Biochemist: Which sequences do we start from?

Structural biologist: The target is a putative nickel-responsive regulator, possibly just one domain of it: MLKRFSISMDDRLLKKFDDFVKKRNYNSRSHAIRDLIRNAIIETEIKEGNKDIFGTITLVYDHEAKGISGKITHLQHGYLSEIRAAIHVHVDKKNCLETLIVHGKANIIKEIAERLEGIKGVKHVKFVMTKPEV

The starting binder is a nanobody: QVQLQESGGGLVQPGGSLRLSCAASGLTISDYMKSWYRQAPGKERELVATTRPEDDKAQYADSVKGRFTISRDNAKNTVSLQMNSLKPEDTAVYYCNLFSFERKDTEDYWGQGTQVTVSS

Structure prediction before any mutation:
Amino acid sequence: MLKRFSISMDDRLLKKFDDFVKKRNYNSRSHAIRDLIRNAIIETEIKEGNKDIFGTITLVYDHEAKGISGKITHLQHGYLSEIRAAIHVHVDKKNCLETLIVHGKANIIKEIAERLEGIKGVKHVKFVMTKPEV
Amino acid sequence: QVQLQESGGGLVQPGGSLRLSCAASGLTISDYMKSWYRQAPGKERELVATTRPEDDKAQYADSVKGRFTISRDNAKNTVSLQMNSLKPEDTAVYYCNLFSFERKDTEDYWGQGTQVTVSS
Repeated sequence: MLKRFSISMDDRLLKKFDDFVKKRNYNSRSHAIRDLIRNAIIETEIKEGNKDIFGTITLVYDHEAKGISGKITHLQHGYLSEIRAAIHVHVDKKNCLETLIVHGKANIIKEIAERLEGIKGVKHVKFVMTKPEV
Repeated sequence: QVQLQESGGGLVQPGGSLRLSCAASGLTISDYMKSWYRQAPGKERELVATTRPEDDKAQYADSVKGRFTISRDNAKNTVSLQMNSLKPEDTAVYYCNLFSFERKDTEDYWGQGTQVTVSS
């Protein structure tokens, strides 16, 4: 159910905001404000680390690096409750692309990504966090 | 020099209990992922329990859930495994493991193992 509230705003700021709404292809002022608020809340929750979030962790690694598969598996044993799915693909003879679907507290998801990035032979790690109810 | 000393293994009847202990020297366990693995004769080594440094949340193999509890004592620098309601299939050599992740080095330390035998 939508709730309504009102905002007072200086004319010059409102003009700049309306230009922003246009440039970003928002359907309305309300659409833009909701999106800005959503992004700010998500950023705060990632920074605080105590909120439950969904996301992906995507990594590229040298599958032939000494012990790398065992190290990745070892790490994942500590985070089984957060790692919901894993997909990996051989990109070429040496490189694997792997994506982990994750759900858990933001600080724990961040730790998983950072620990993966710290494993010798892991070349690149990206993670994306989001929430279903925003 | 890092050393892991396991203790507490032995012979026990089905339904009995044992508490395994792993004392670490040469490092501080608080920053490590702390695990117990086991290996029965002719089988591959398998994870039994693990606990992570961020929040001490534990993960267990399905075969031991509800019966085993992993814990740590940072002041004594020890990791423990409380094993209750032991079954003959729990017979194995149990290994303490400390694991850490670094981009240049991964630290992976194993104890010598302690035998647990469950038989009537």

Residues are numbered sequentially along each chain, without an antibody numbering scheme. Structures and outcomes here are all computed rather than measured, so every statement about binding is a prediction from a modeled interface.

Biochemist: Where does the nanobody sit?

Structural biologist: On a patch of helices and loops. Its framework Tyr37 and Leu47 meet target His77, while Met33 in CDR1 and Phe99 and Phe101 in CDR3 cover the area around target His74 and Leu75. In CDR2, Arg52 and Glu54 form salt bridges with target Glu82 and Arg115, respectively, and Lys57 and Gln59 hydrogen-bond to target Ser81.

Biochemist: What does D55I do?

Structural biologist: Asp55, in CDR2, only grazes target Ile108. With the change, predicted binding is weaker, and the model finds no reliable placement for the nanobody. Pairing two isoleucines sounds attractive, but aspartate often stabilizes tight turns, and a branched hydrophobic residue may distort this one. The starting design remains the current lead.

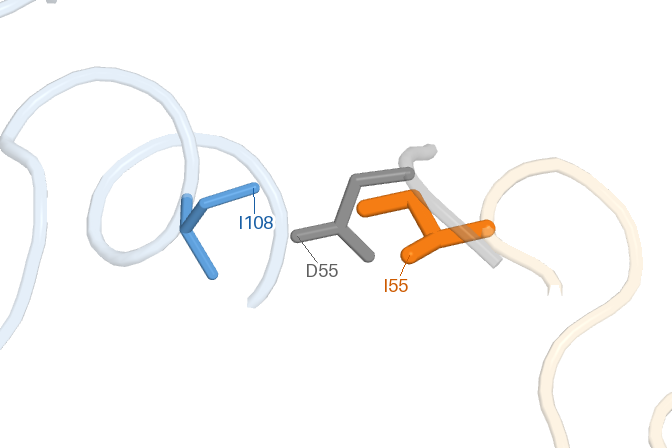
D55I is shown with target Ile108; in the close-ups, the old side chain is gray, the new one orange and target residues blue. Here and below, any dashes link polar atoms that lie close in one sampled model; the text counts only contacts that most of the models share.

Biochemist: And P53L, in the same loop?

Structural biologist: Pro53 makes marginal contact with target Arg115. This mutant is less likely to bind, by the model, and is dropped. Its pose is too uncertain to read contacts from. Proline restricts the backbone, so it may hold its neighbors Arg52 and Glu54 in position for their salt bridges.

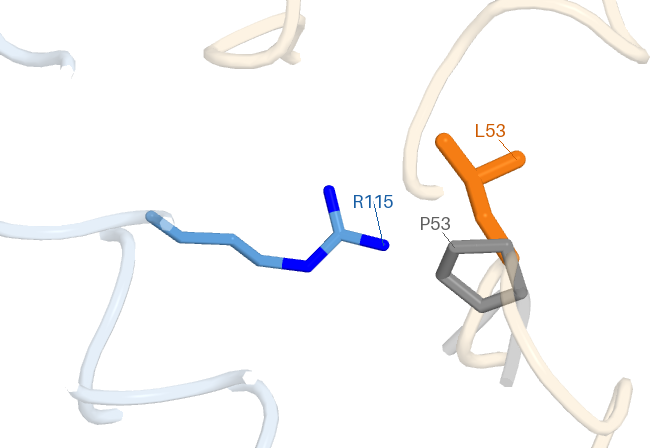
P53L is shown with target Arg115.

Biochemist: What about F99L together with K104G?

Structural biologist: Both are in CDR3. Phe99 rests against target Lys71 and His74, and Lys104 skims target Gly118 and Lys120. Computed binding goes up, making this the current lead. Leu99 lies against target His74 and Leu75, and Gly104 has no lasting contact. Target His74 trades hydrogen bonds with the binder's Tyr37 and Asn97 for one with Asp108, and the binder's Thr106 backbone now bonds to target Lys71. A smaller residue at 99 may let the loop settle, and removing Lys104 may ease repulsion from target Lys120, but neither change is isolated.

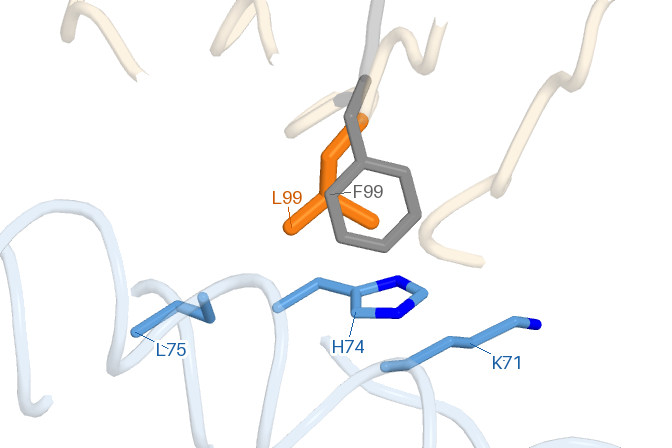
F99L is shown with target Lys71, His74 and Leu75.

Biochemist: What if that aspartate is lengthened, with D108E?

Structural biologist: Besides its hydrogen bond to target His74, the binder's Asp108 touches target Lys71. Predicted binding is about the same. Glutamate keeps both interactions and also leans on the histidine, suggesting that either acid can reach. The current lead keeps Asp108.

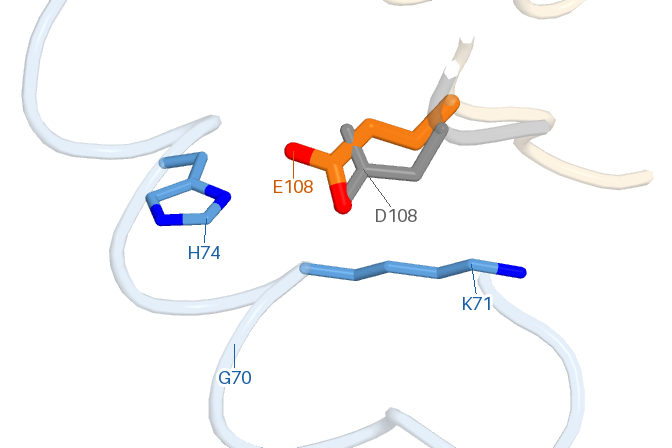
D108E is shown with target Gly70, Lys71 and His74.

Biochemist: How does D105V fare?

Structural biologist: Asp105, in CDR3, brushes target Gly118 and Lys120. Computed binding goes down sharply, and the mutant is discarded. There is no trustworthy pose to inspect. The aspartate may shape the loop or complement the nearby target lysine, so a faint contact need not mean a dispensable residue.

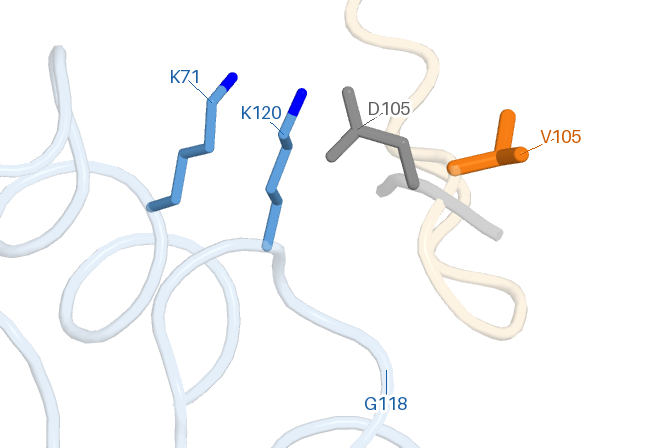
D105V is shown with target Lys71, Gly118 and Lys120.

Biochemist: And E54S with D105T?

Structural biologist: Asp105 has those same light contacts. Glu54 hydrogen-bonds to target Tyr79, touches Ile108 and pairs with Arg115, though it sits near the like-charged Glu111. The pair is expected to reduce affinity, so neither is kept. Ser54 hydrogen-bonds to target Glu111 but gives up the glutamate's other interactions, and Thr105 only grazes target Gly118. The lost salt bridge is a plausible cost, although removing Asp105 could also be responsible.

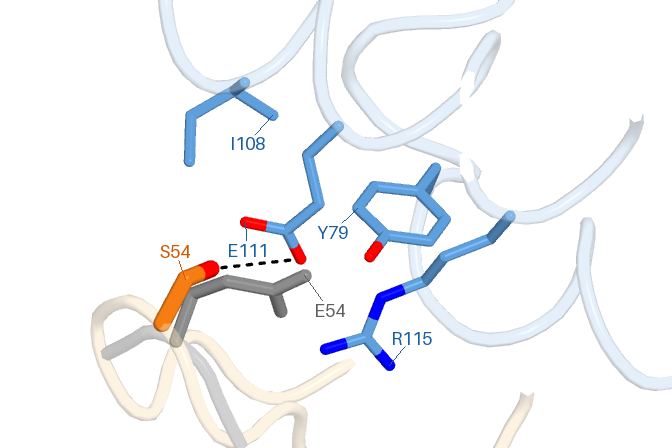
E54S is shown with target Tyr79, Ile108, Glu111 and Arg115.

Biochemist: What happens with T50A?

Structural biologist: Thr50, in CDR2, lightly touches target His77 and Gly78. The mutant is more likely to bind, by the model, and becomes the current lead. Alanine makes the same faint contacts, but the binder's Gln59 gains hydrogen bonds to the backbone of target Leu80 and Ser81. Trimming the side chain probably lets that part of the nanobody seat more closely.

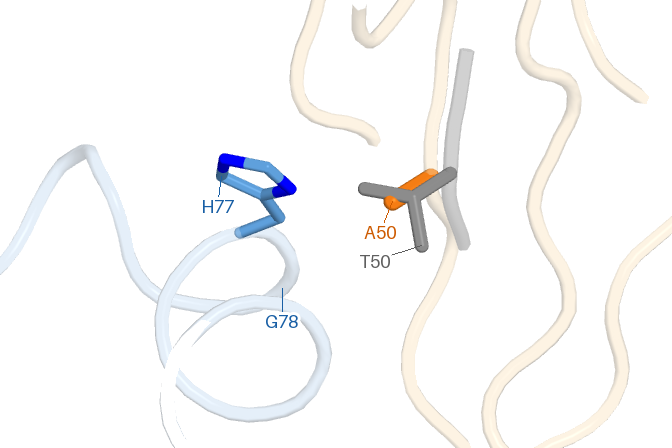
T50A is shown with target His77 and Gly78.

Biochemist: Suppose M33I is combined with the reversal, A50T?

Structural biologist: Met33 spans target Leu75, Gly78 and Tyr79, while Ala50 just reaches target His77 and Gly78. Predicted binding is much weaker, and the current lead stands. Ile33 retains only target Tyr79, Thr50 still makes scant contact, and the binder's Gln59 comes off target Gly78. Two side chains that branch close to the backbone may crowd this area, but this mutant cannot apportion the loss.

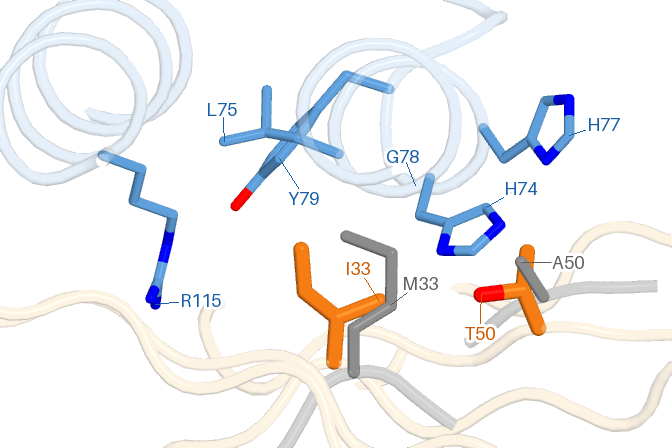
M33I and A50T are shown with target His74, Leu75, His77, Gly78, Tyr79 and Arg115.

Biochemist: What about A50L with P53Y?

Structural biologist: Both old residues make only glancing contact, Ala50 with target His77 and Gly78, and Pro53 with target Arg115. These changes are expected to reduce affinity greatly and are left behind. The model cannot place the nanobody with confidence. Crowding at 50 and loss of the proline's rigidity would each fit the earlier mutants, and both may contribute.

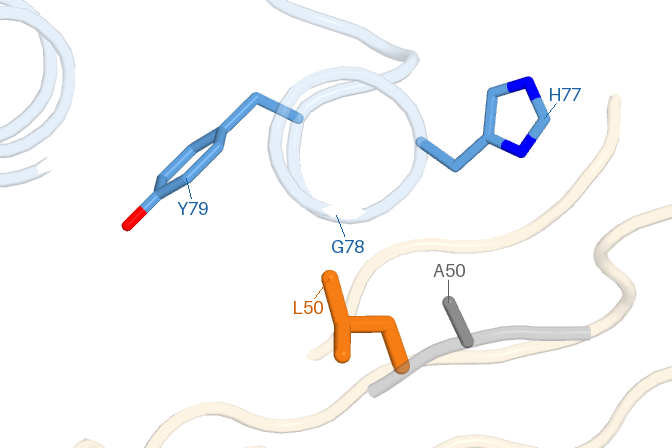
A50L is shown with target His77, Gly78 and Tyr79.

Biochemist: And Y32N, over in CDR1?

Structural biologist: Tyr32 has no consistent contact with the target. Predicted binding is stronger, and this mutant takes over as the current lead. Asn32 makes no consistent contact either, but the binder's Glu107 gains a salt bridge with target Lys71. An indirect effect on CDR3 is possible, though the contacts do not show how it would arise.

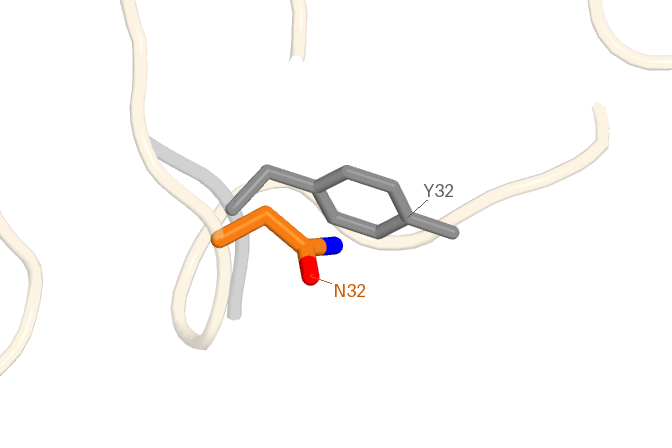
Y32N is shown, with no target residue close enough to be drawn.

Biochemist: How does D108E behave in this background?

Structural biologist: The binder's Asp108 now rests on target His74 and hydrogen-bonds to it. Computed binding hardly moves. Glutamate preserves those interactions and reaches target Lys71. The binder's Thr106 gains a backbone hydrogen bond with target Gly118, but Glu107 loses its salt bridge. That looks like an even trade, and Asp108 stays.

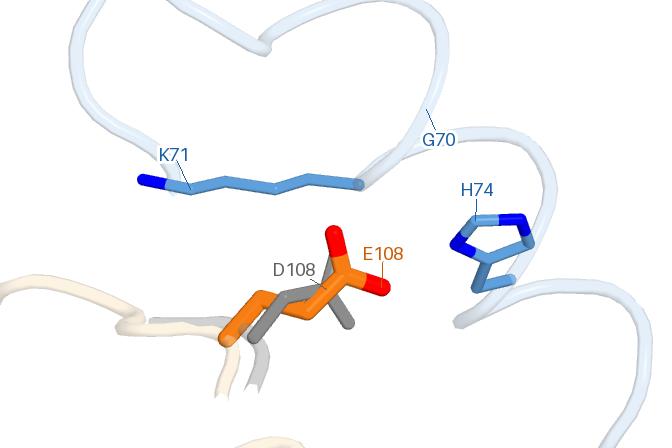
D108E is shown with target Gly70, Lys71 and His74.

Biochemist: What if T106V accompanies D108E?

Structural biologist: Thr106, in CDR3, touches target Ile119 and bonds through its backbone to target Lys71, while Asp108 holds target His74. The pair is expected to leave affinity roughly unchanged and is not adopted. Val106 keeps the threonine's contacts and adds target Gly118, including a backbone hydrogen bond. Glu108 again meets target Lys71 and His74. However, the binder's Met33 and Gln59 slip off target Tyr79, and Gln59 loses its bond to target Leu80. The threonine hydroxyl seems unnecessary, as fits a residue bonding through its backbone.

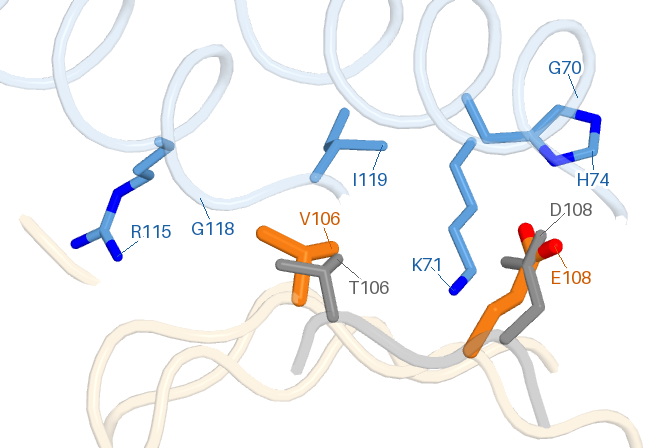
T106V and D108E are shown with target Gly70, Lys71, His74, Arg115, Gly118 and Ile119.

Biochemist: And M33I with D108E?

Structural biologist: Here Met33 lies against target Gly78 and Tyr79, and Asp108 against target His74. The mutant is about as likely to bind, by the model, so the current lead holds. Ile33 adds target Leu75, and Glu108 keeps the histidine bond. The binder's Asp31 gains a salt bridge with target Arg115, while its Arg52 loses a hydrogen bond to the target Gly78 backbone. Gains and losses apparently cancel.

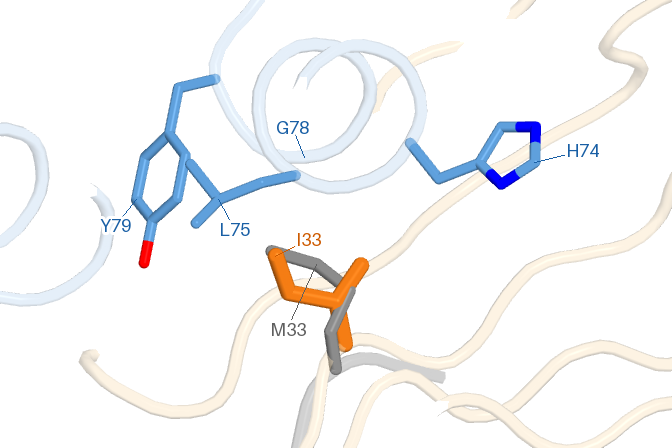
M33I is shown with target Leu75, His74, Gly78 and Tyr79.

Biochemist: What does D56G do?

Structural biologist: Asp56, in CDR2, has no persistent target contact. Predicted binding stays level, and the change is not kept. Glycine does not engage the target either, so this side chain probably matters little, unlike the neighboring Asp55.

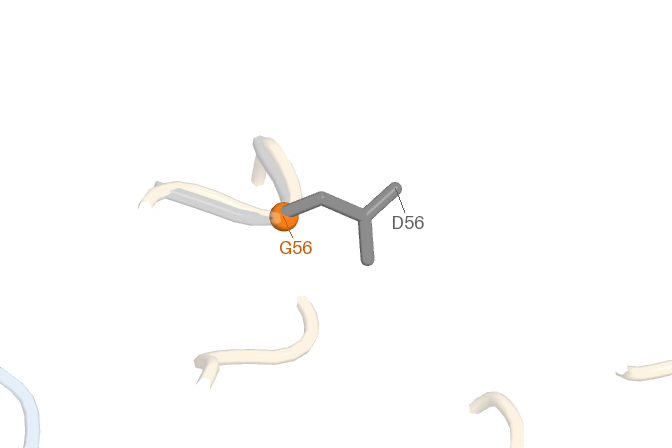
D56G is shown, with no target residue near enough to be drawn.

Biochemist: What about M33I on its own?

Structural biologist: Met33 starts against target Gly78 and Tyr79. Computed binding is essentially unchanged, and methionine stays. Isoleucine again adds target Leu75 and the binder's Asp31 pairs with target Arg115, while its Gln59 leaves target Tyr79. Either hydrophobic residue seems to serve. The earlier large loss therefore points toward Thr50 or its combination with Ile33, although that mutant also still had Tyr32.

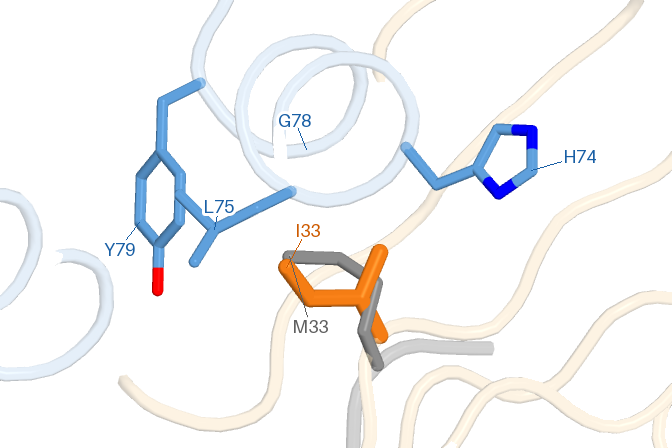
M33I is shown with target His74, Leu75, Gly78 and Tyr79.

Biochemist: And G104R?

Structural biologist: Gly104, in CDR3, now just brushes target Gly118. This mutant is less likely to bind, by the model, and is set aside. Arginine only skims target Glu114, Glu117 and Gly118, forming no salt bridge. The binder's Thr106 gains hydrogen bonds to the backbone of target Arg115 and Gly118, but its Met33 and Gln59 lose target Tyr79, and Gln59 loses its bond to target Leu80. A long side chain here may shift the nanobody at the expense of those contacts.

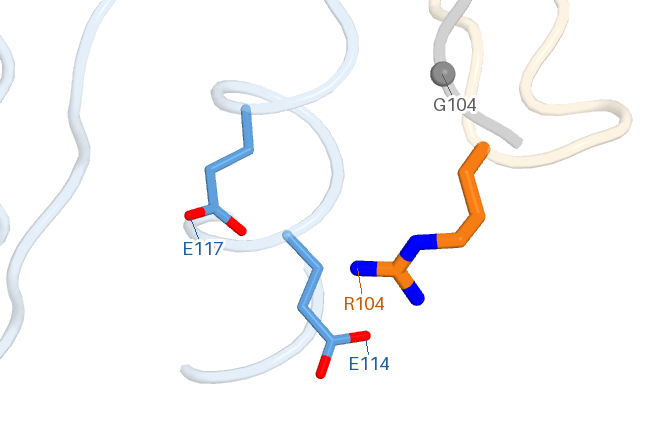
G104R is shown with target Glu114 and Glu117, with the old binder laid onto the new pose.

Biochemist: Which design comes out best overall?

Structural biologist: The one carrying Y32N, T50A, F99L and K104G. Its predicted binding is far stronger than the starting design's, and its modeled interface is confident. The sequence is: QVQLQESGGGLVQPGGSLRLSCAASGLTISDNMKSWYRQAPGKERELVAATRPEDDKAQYADSVKGRFTISRDNAKNTVSLQMNSLKPEDTAVYYCNLLSFERGDTEDYWGQGTQVTVSS

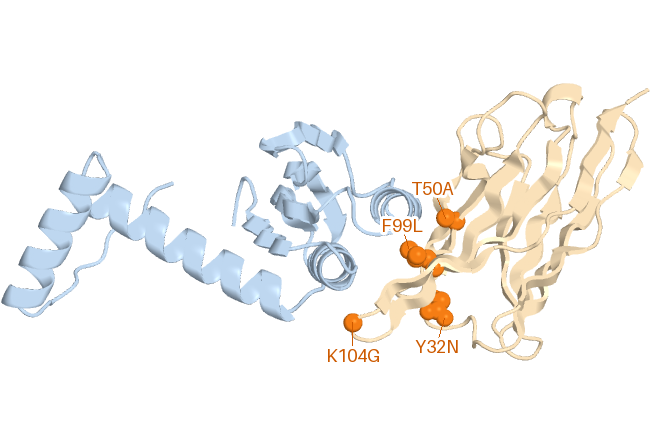
The whole final complex is shown with the target pale blue, the binder pale orange and side chains that differ from the start as orange spheres.

Biochemist: So what does this target want from a binder?

Structural biologist: The predictions favor hydrophobic and aromatic cover for the target stretch from His74 to Tyr79, supplied by the binder's Tyr37, Leu47, Leu99, Phe101, Trp110 and methionine or isoleucine at 33. Polar partners surround it: the binder's Arg52 for target Glu82, Glu54 for target Tyr79 and Arg115, and Lys57 and Gln59 for the target loop at Ser81. In CDR3, Glu107 pairs with target Lys71, the Thr106 backbone bonds to that same lysine, and either acid at 108 serves target His74.

They also favor alanine at binder position 50, glycine at 104 and asparagine over tyrosine at 32. They argue against larger residues at 50, arginine at 104, and hydrophobic replacements for the binder's Pro53, Asp55 or Asp105, which make little contact but may hold the loops in shape.